Editing a nanobody against a staphylococcal single-stranded DNA-binding protein

The target was a single-stranded DNA-binding protein from Staphylococcaceae, possibly just one domain of it.

Target sequence: MLNKIVIVGRLTKDAQIFEKEDRKIATFCVATHRNYKDENGEIVCDYLFCKAFGKLASNIEKYTNQGTLVGITGQMRSRKYDKDGQTHFVTELYVSLIYI

The starting nanobody had this sequence: QVQLVESGGGSVQAGGSLRLSCAASGSISSFKLLAWFRQAPGKGREGVAVIAEEPIYADAVKGRFTISQDNAKNTLYLQMNSLKPEDTAMYYCAASRNGLVSMKRILPELMDYWGQGTQVTVSS

A model of the two together, with the target as the first chain:
Amino acid sequence: MLNKIVIVGRLTKDAQIFEKEDRKIATFCVATHRNYKDENGEIVCDYLFCKAFGKLASNIEKYTNQGTLVGITGQMRSRKYDKDGQTHFVTELYVSLIYI
Amino acid sequence: QVQLVESGGGSVQAGGSLRLSCAASGSISSFKLLAWFRQAPGKGREGVAVIAEEPIYADAVKGRFTISQDNAKNTLYLQMNSLKPEDTAMYYCAASRNGLVSMKRILPELMDYWGQGTQVTVSS
């Protein structure tokens, strides 16, 4: 099955880094421009949540910061979690390659 | 354990061509990055070319060198044309399972596995 995402954009903030079960995880948001402007003449942006794991997460921490221009390839993946007795679904970009 | 073995080095006159090969013991398609580096005497190891989804070349070799891979043969190649004396170096095959790529400079720090190297000598 084909599931491939390619984006170019800038980190909105430094990536958040944490560990779970000896696996480093980086989470970050990338702002990417659409090819058109809104009714006020402003470029429309999408804000895409990205996740990376292991040594790639360590490299993202080391080599990127707020405003870094990146090219990203990866996959959209969904997960569920329970909070306050409710099941929630989120869809995130799982990073395979990151170009800086 | 991944092993990388280079071959195809040798001596050639300026303007000549060589093709380097790098045989891998594990599946080459499992790597996020495959690269060639070189090291001239007394200098640091510098990036020559990296292939992720698309190839990226150092400025000094653009238009002259081509990186490619053959997944069926489990081999990475470097075709080197229009060779110059300044291309004289030990050439190394490298690979990474982690997918950060610098567009400005091909970084040796990002590579997980290295070959032993093959010598390329270009005479005037």

Residues are numbered sequentially along each chain, without an antibody scheme. All structures and outcomes here are computational predictions that no experiment has tested.

The site combined a helical stretch of the target, from K55 to Y63, with a strand running from V95 to I100. In the starting model, the binder's CDR3 lay along that strand, pairing backbone to backbone through G99, V101 and M103, while its L100 reached between strand and helix. CDR1 and CDR2 met the target around S96, L97 and Y99. Each mutant was compared with the baseline, the best design up to that point.

The first mutant, G99A in CDR3, came out far behind in the prediction. The glycine had made a backbone hydrogen bond to target I98, and with alanine there the binder could no longer be placed reliably. Even a methyl group may have crowded the paired backbones, or the loop may have needed angles that only glycine adopts easily.

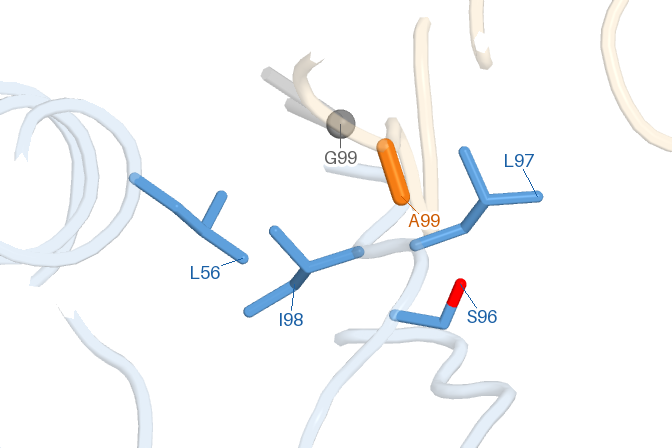
G99A overlaid on the earlier pose near target L56, S96, L97 and I98, with the old residue gray, the new one orange and the target blue. These views use one predicted model apiece and draw its polar contacts as dashes; some don't hold up in repeat predictions, and the text doesn't count them.

L100M, one position along, came out ahead and became the baseline. Methionine rested against target N59, I60, Y63, I98 and I100, just as leucine had, while binder L107 lost touch with Y63. A flexible side chain may have fitted this largely hydrophobic pocket more comfortably, though the contacts themselves did not explain the gain.

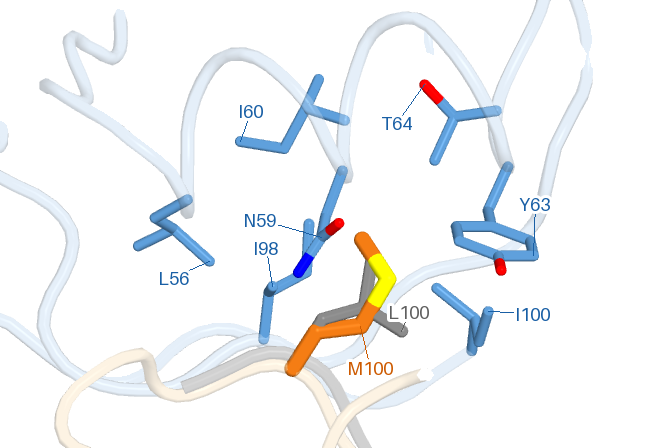
L100M among target N59, I60, Y63, I98 and I100.

In CDR2, E53D finished about level with the baseline and was not kept. The shorter acid retained the salt bridge to target K4 and the contact with L97, and added hydrogen bonds to T73 and Y99. Binder A52 also reached Y99. Polar groups give up water to form such bonds, which may be why the additions brought no clear advantage.

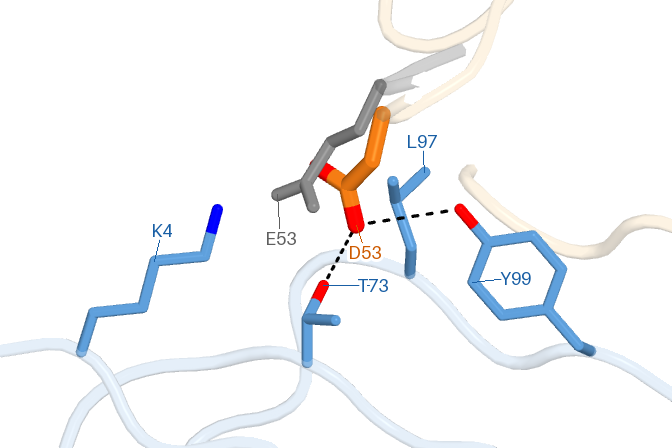
E53D with target K4, T73, L97 and Y99.

With V101P, the mutant fell far behind. Valine had leaned on target Y99 and hydrogen bonded through its backbone to I98 and I100, whereas the proline version had no trustworthy pose. Proline lacks an amide hydrogen and restricts the backbone, so it probably broke the strand pairing.

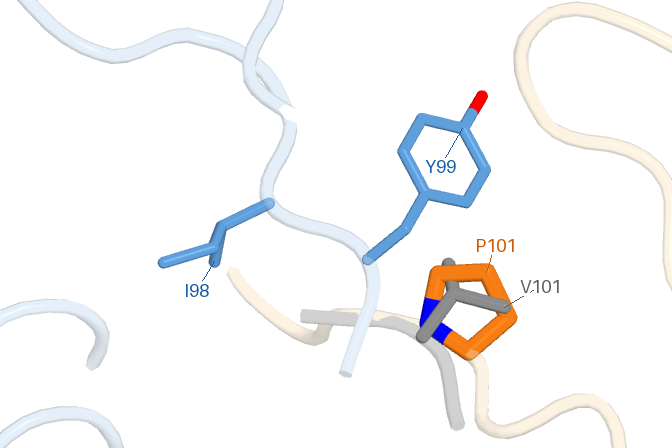
V101P overlaid on the earlier pose beside target I98 and Y99.

D112E, near the end of CDR3, also came out far behind in the prediction. The aspartate had formed a salt bridge with target K55. Glutamate kept the charge and added only a methylene, yet the complex could not be modelled with confidence. The old contact did not account for so large an effect.

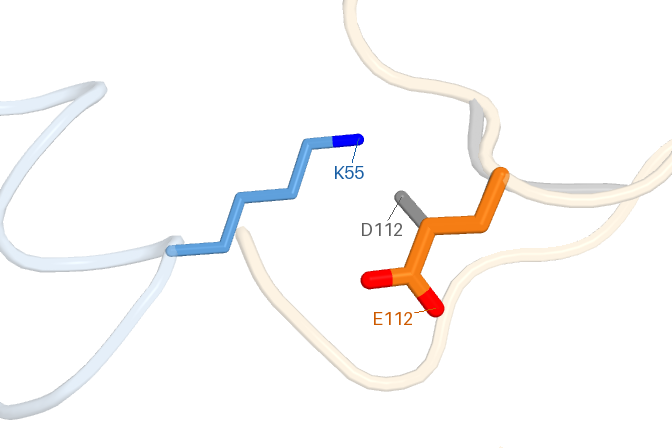
D112E overlaid on the earlier pose next to target K55.

V101I made little difference to the prediction, and valine stayed. Isoleucine preserved the backbone bonds to target I98 and I100 and the contact with Y99. Both residues branch at the beta carbon and favor extended strands, which likely made them interchangeable here.

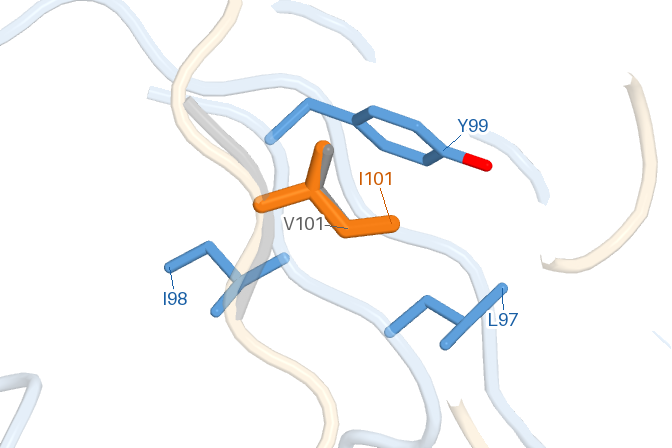
V101I alongside target L97, I98 and Y99.

The E53Y mutant came out behind. Tyrosine gave up the salt bridge to target K4 and the contact with L97, in exchange for a backbone hydrogen bond to Y99, which binder A52 now also touched. Since aspartate had been tolerated, this spot seemed to suit an acid better than a bulky neutral ring.

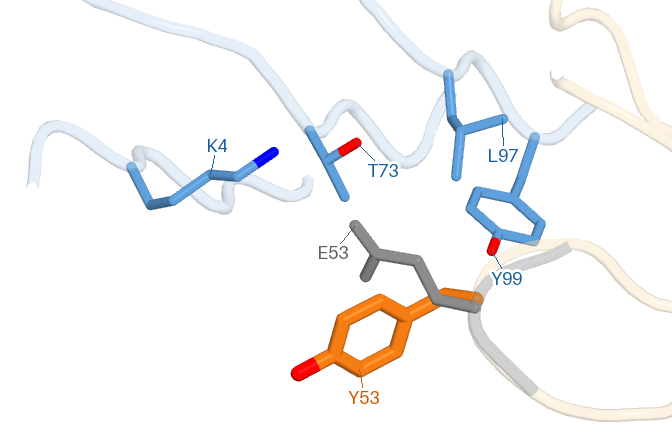
E53Y near target K4, T73, L97 and Y99.

Together, S102L and M103L came out ahead in the prediction, and both entered the baseline. Serine had touched only target I100, but L102 reached Y63 as well. L103 kept methionine's backbone bond to I100 and its contact with Y99, and added packing against I100. Binder L107 also returned to Y63. Better coverage of this hydrophobic patch was a plausible cause, although the credit could not be divided between the edits.

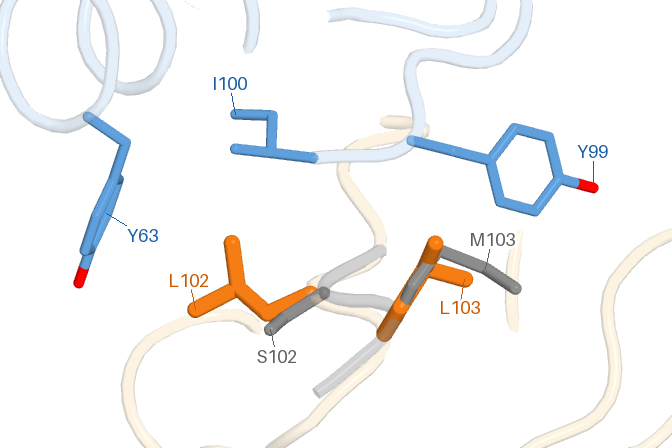
S102L and M103L with target Y63, Y99 and I100.

Pairing G99F with D112S left the mutant far behind. The baseline had used these positions for a backbone bond to target I98 and a salt bridge to K55, and no credible pose emerged without the original residues. A phenyl ring was unlikely to fit where alanine had not, but removing the acid could also have contributed.

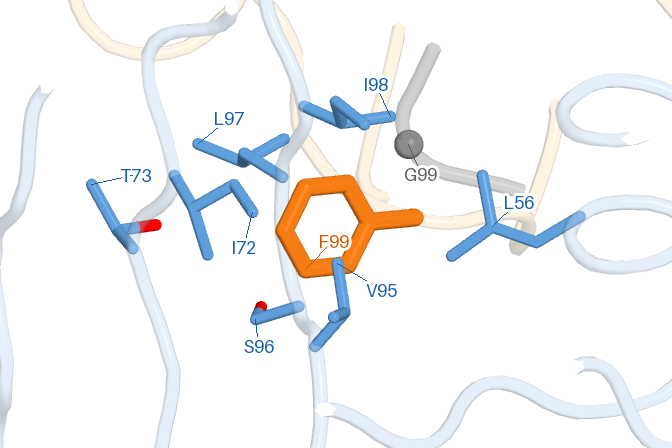
G99F overlaid on the earlier pose among target L56, T73 and V95 through I98.

A mutant combining E53D, N98R and M100L came out ahead and took over as the baseline. D53 hydrogen bonded to target Y99 and lay against it, leaving glutamate's partners K4 and L97. Binder residue 98 moved from the helix, where asparagine had touched K55 and L56 and bonded to N59, to S96 on the strand. L100 occupied the same pocket as methionine.

Elsewhere, binder K32 and L33 settled against target L97 and A52 shifted from L97 to Y99, while the K32 hydrogen bond to S96 and the D112 salt bridge to K55 disappeared. The binder seemed to have reseated itself along the strand. N98R was a tempting explanation, since E53D alone had been neutral and methionine had earlier beaten leucine, but it was never tested alone.

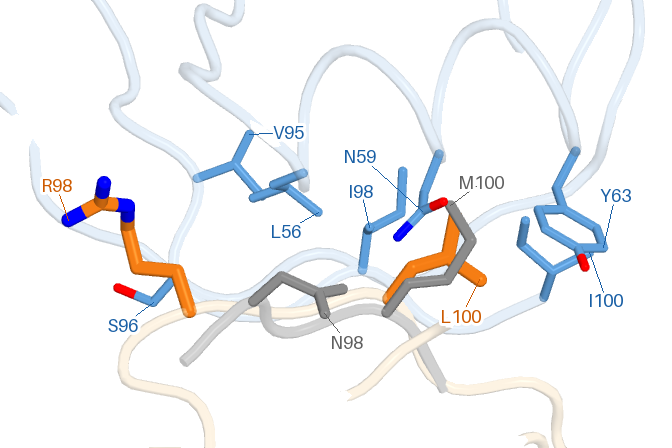
N98R and M100L near target L56, N59, Y63, S96, I98 and I100.

L100P with L102N landed far behind in the prediction. Binder L100 had filled the pocket between helix and strand, and L102 had covered target Y63 and I100. The mutant found no dependable position on the target. Proline probably distorted the paired segment, while asparagine put a polar amide on a greasy surface, and either could have been enough.

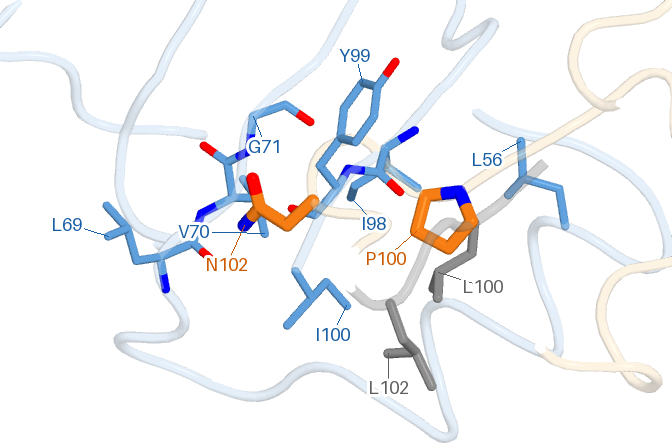
L100P and L102N overlaid on the earlier pose near target L56, I98, Y99 and I100.

The combination of K32E, R98N and L102V came out far behind too. In CDR1, E32 still met target S96 but lost L97. N98 left S96 for its former partners K55, L56 and N59, and the shorter V102 lost Y63 and only grazed I100. Binder E109 also lost the salt bridge to K62 and the packing on Y63 that it had in the baseline. The damage was too widespread to assign to one edit.

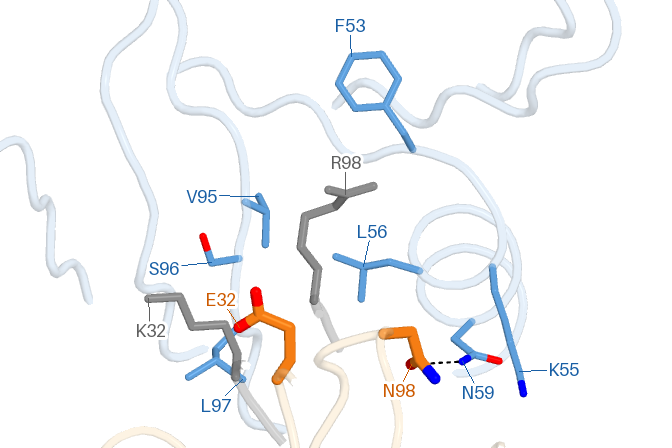
K32E and R98N with target K55, L56, N59, S96 and L97.

For L103R the prediction was essentially a tie, so leucine remained. Arginine made the same backbone bond to target I100 and still rested against it. The long aliphatic stem presumably stood in for leucine, with the charge free to face solvent.

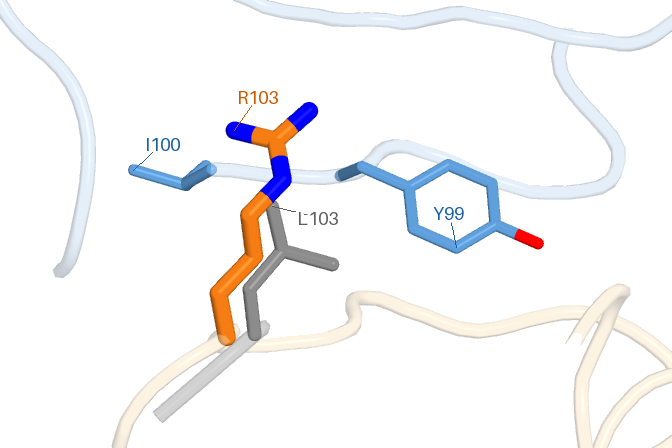
L103R beside target Y99 and I100.

K32R, V101I and L103F together put the mutant far behind. R32 held on to target L97 but lost S96, and I101 reproduced valine's contacts. F103 kept the backbone bond to I100 without packing against it, and binder E109 no longer lay against Y63. The earlier neutrality of V101I cast suspicion on the other edits, though it had been tested on a different baseline.

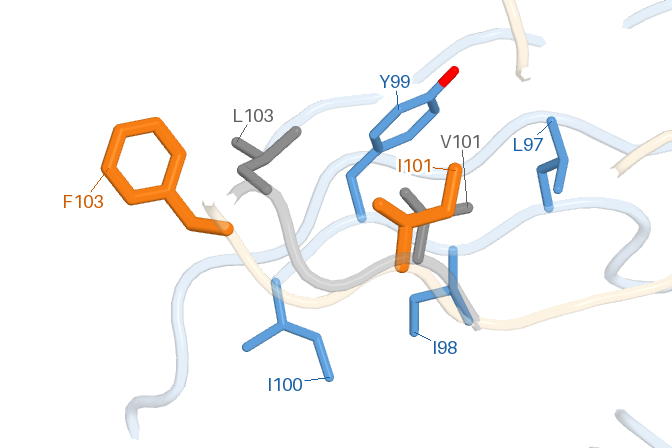
V101I and L103F along target L97 through I100.

On its own, the CDR3 edit E109S came out far behind in the prediction. Glutamate had tied the loop to the target helix, with a salt bridge to K62, a hydrogen bond and packing at Y63, and a backbone bond to K55. Serine made no lasting contact. Binder D53, L102 and L107 also lost their packing against target Y99, I100 and Y63, respectively, suggesting that the long acid had steadied the wider interface.

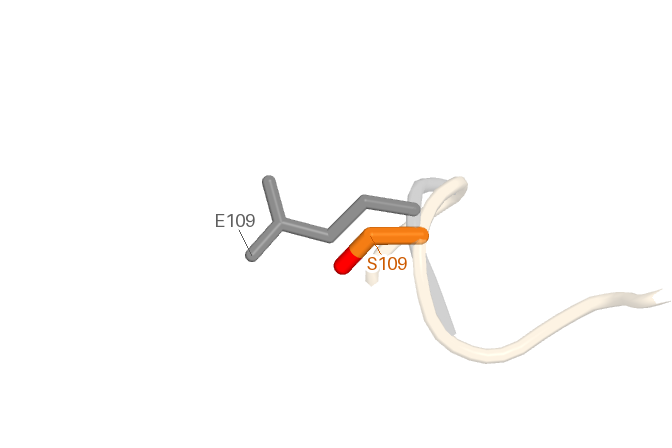
E109S with the old binder overlaid on the new pose and no target residue near enough to be drawn.

The mutant carrying L100M and V101L ended up far behind. The original residues had supplied the pocket contacts and the backbone bonds to target I98 and I100, and their replacements yielded no convincing pose. Methionine had been favorable earlier, so the loss of beta branching at 101 was the likelier cause, but the surrounding sequence had changed since then.

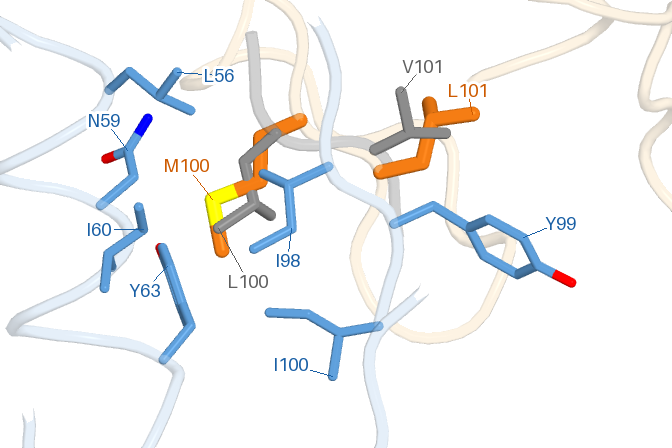
L100M and V101L near target N59, I60, Y63 and I98 through I100.

With R98S, L100I and D112S, the mutant came out far behind the baseline. S98 still touched target S96, I100 of the binder met the same pocket residues as leucine, and position 112 only brushed K55 before and after. Binder E109 did lose its packing against Y63, but such modest changes left the size of the drop unexplained.

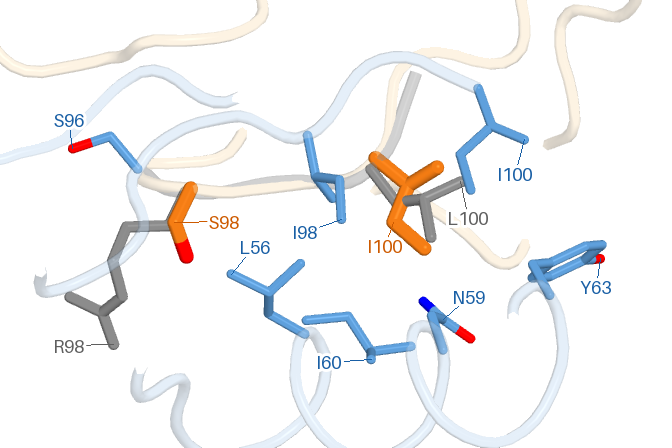
R98S and L100I with target N59, I60, Y63, S96, I98 and I100.

G99S plus L110M came out far behind in the prediction. In the baseline, the glycine backbone bonded to target S96 and I98, and binder L110 lay against N59 and Y63. The mutant could not be positioned with any certainty. This matched the other replacements of G99, although an effect of L110M could not be excluded.

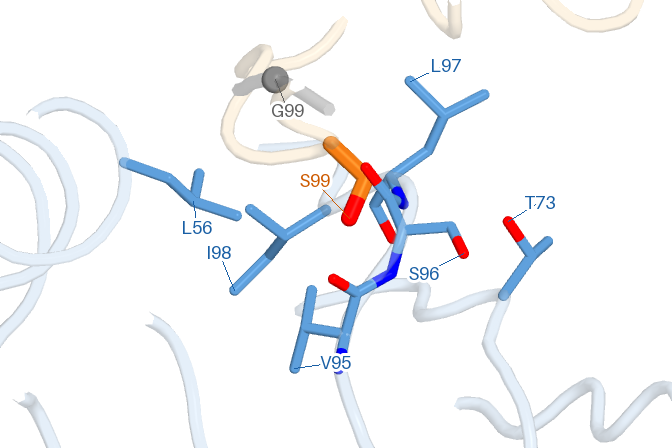
G99S overlaid on the earlier pose near target L56, T73 and V95 through I98.

The best design overall was the baseline established by E53D, N98R and M100L. It came out far ahead of the start, with a confidently predicted interface, and its net edits were E53D, N98R, S102L and M103L.

Its sequence was: QVQLVESGGGSVQAGGSLRLSCAASGSISSFKLLAWFRQAPGKGREGVAVIADEPIYADAVKGRFTISQDNAKNTLYLQMNSLKPEDTAMYYCAASRRGLVLLKRILPELMDYWGQGTQVTVSS

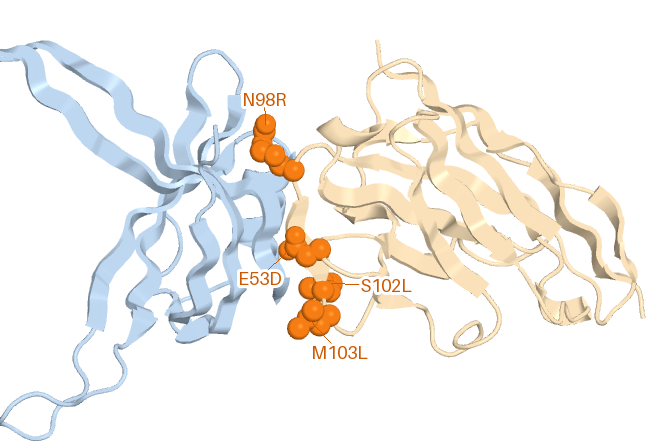
The whole final complex, with the target pale blue, the binder pale orange and the side chains that differ from the start as orange spheres.

For this target, the predictions favored a CDR3 that paired with the strand from S96 to I100 and covered the hydrophobic surface beside Y63. On the binder, that meant glycine at 99, leucine or methionine in the pocket at 100, and a beta-branched residue at 101. The best design had leucines at 102 and 103, though 103 also accepted arginine. E109 appeared to anchor the loop at target K62 and Y63, alongside binder L107 and L110. An acid was preferred at 53, while K32 and R98 belonged to the best combination without being tested separately.

The predictions argued against any side chain at binder position 99, proline in the paired segment, tyrosine at 53 and shortening E109 to serine. Even the conservative D112E was costly, so similar chemistry was no guarantee of a similar predicted result.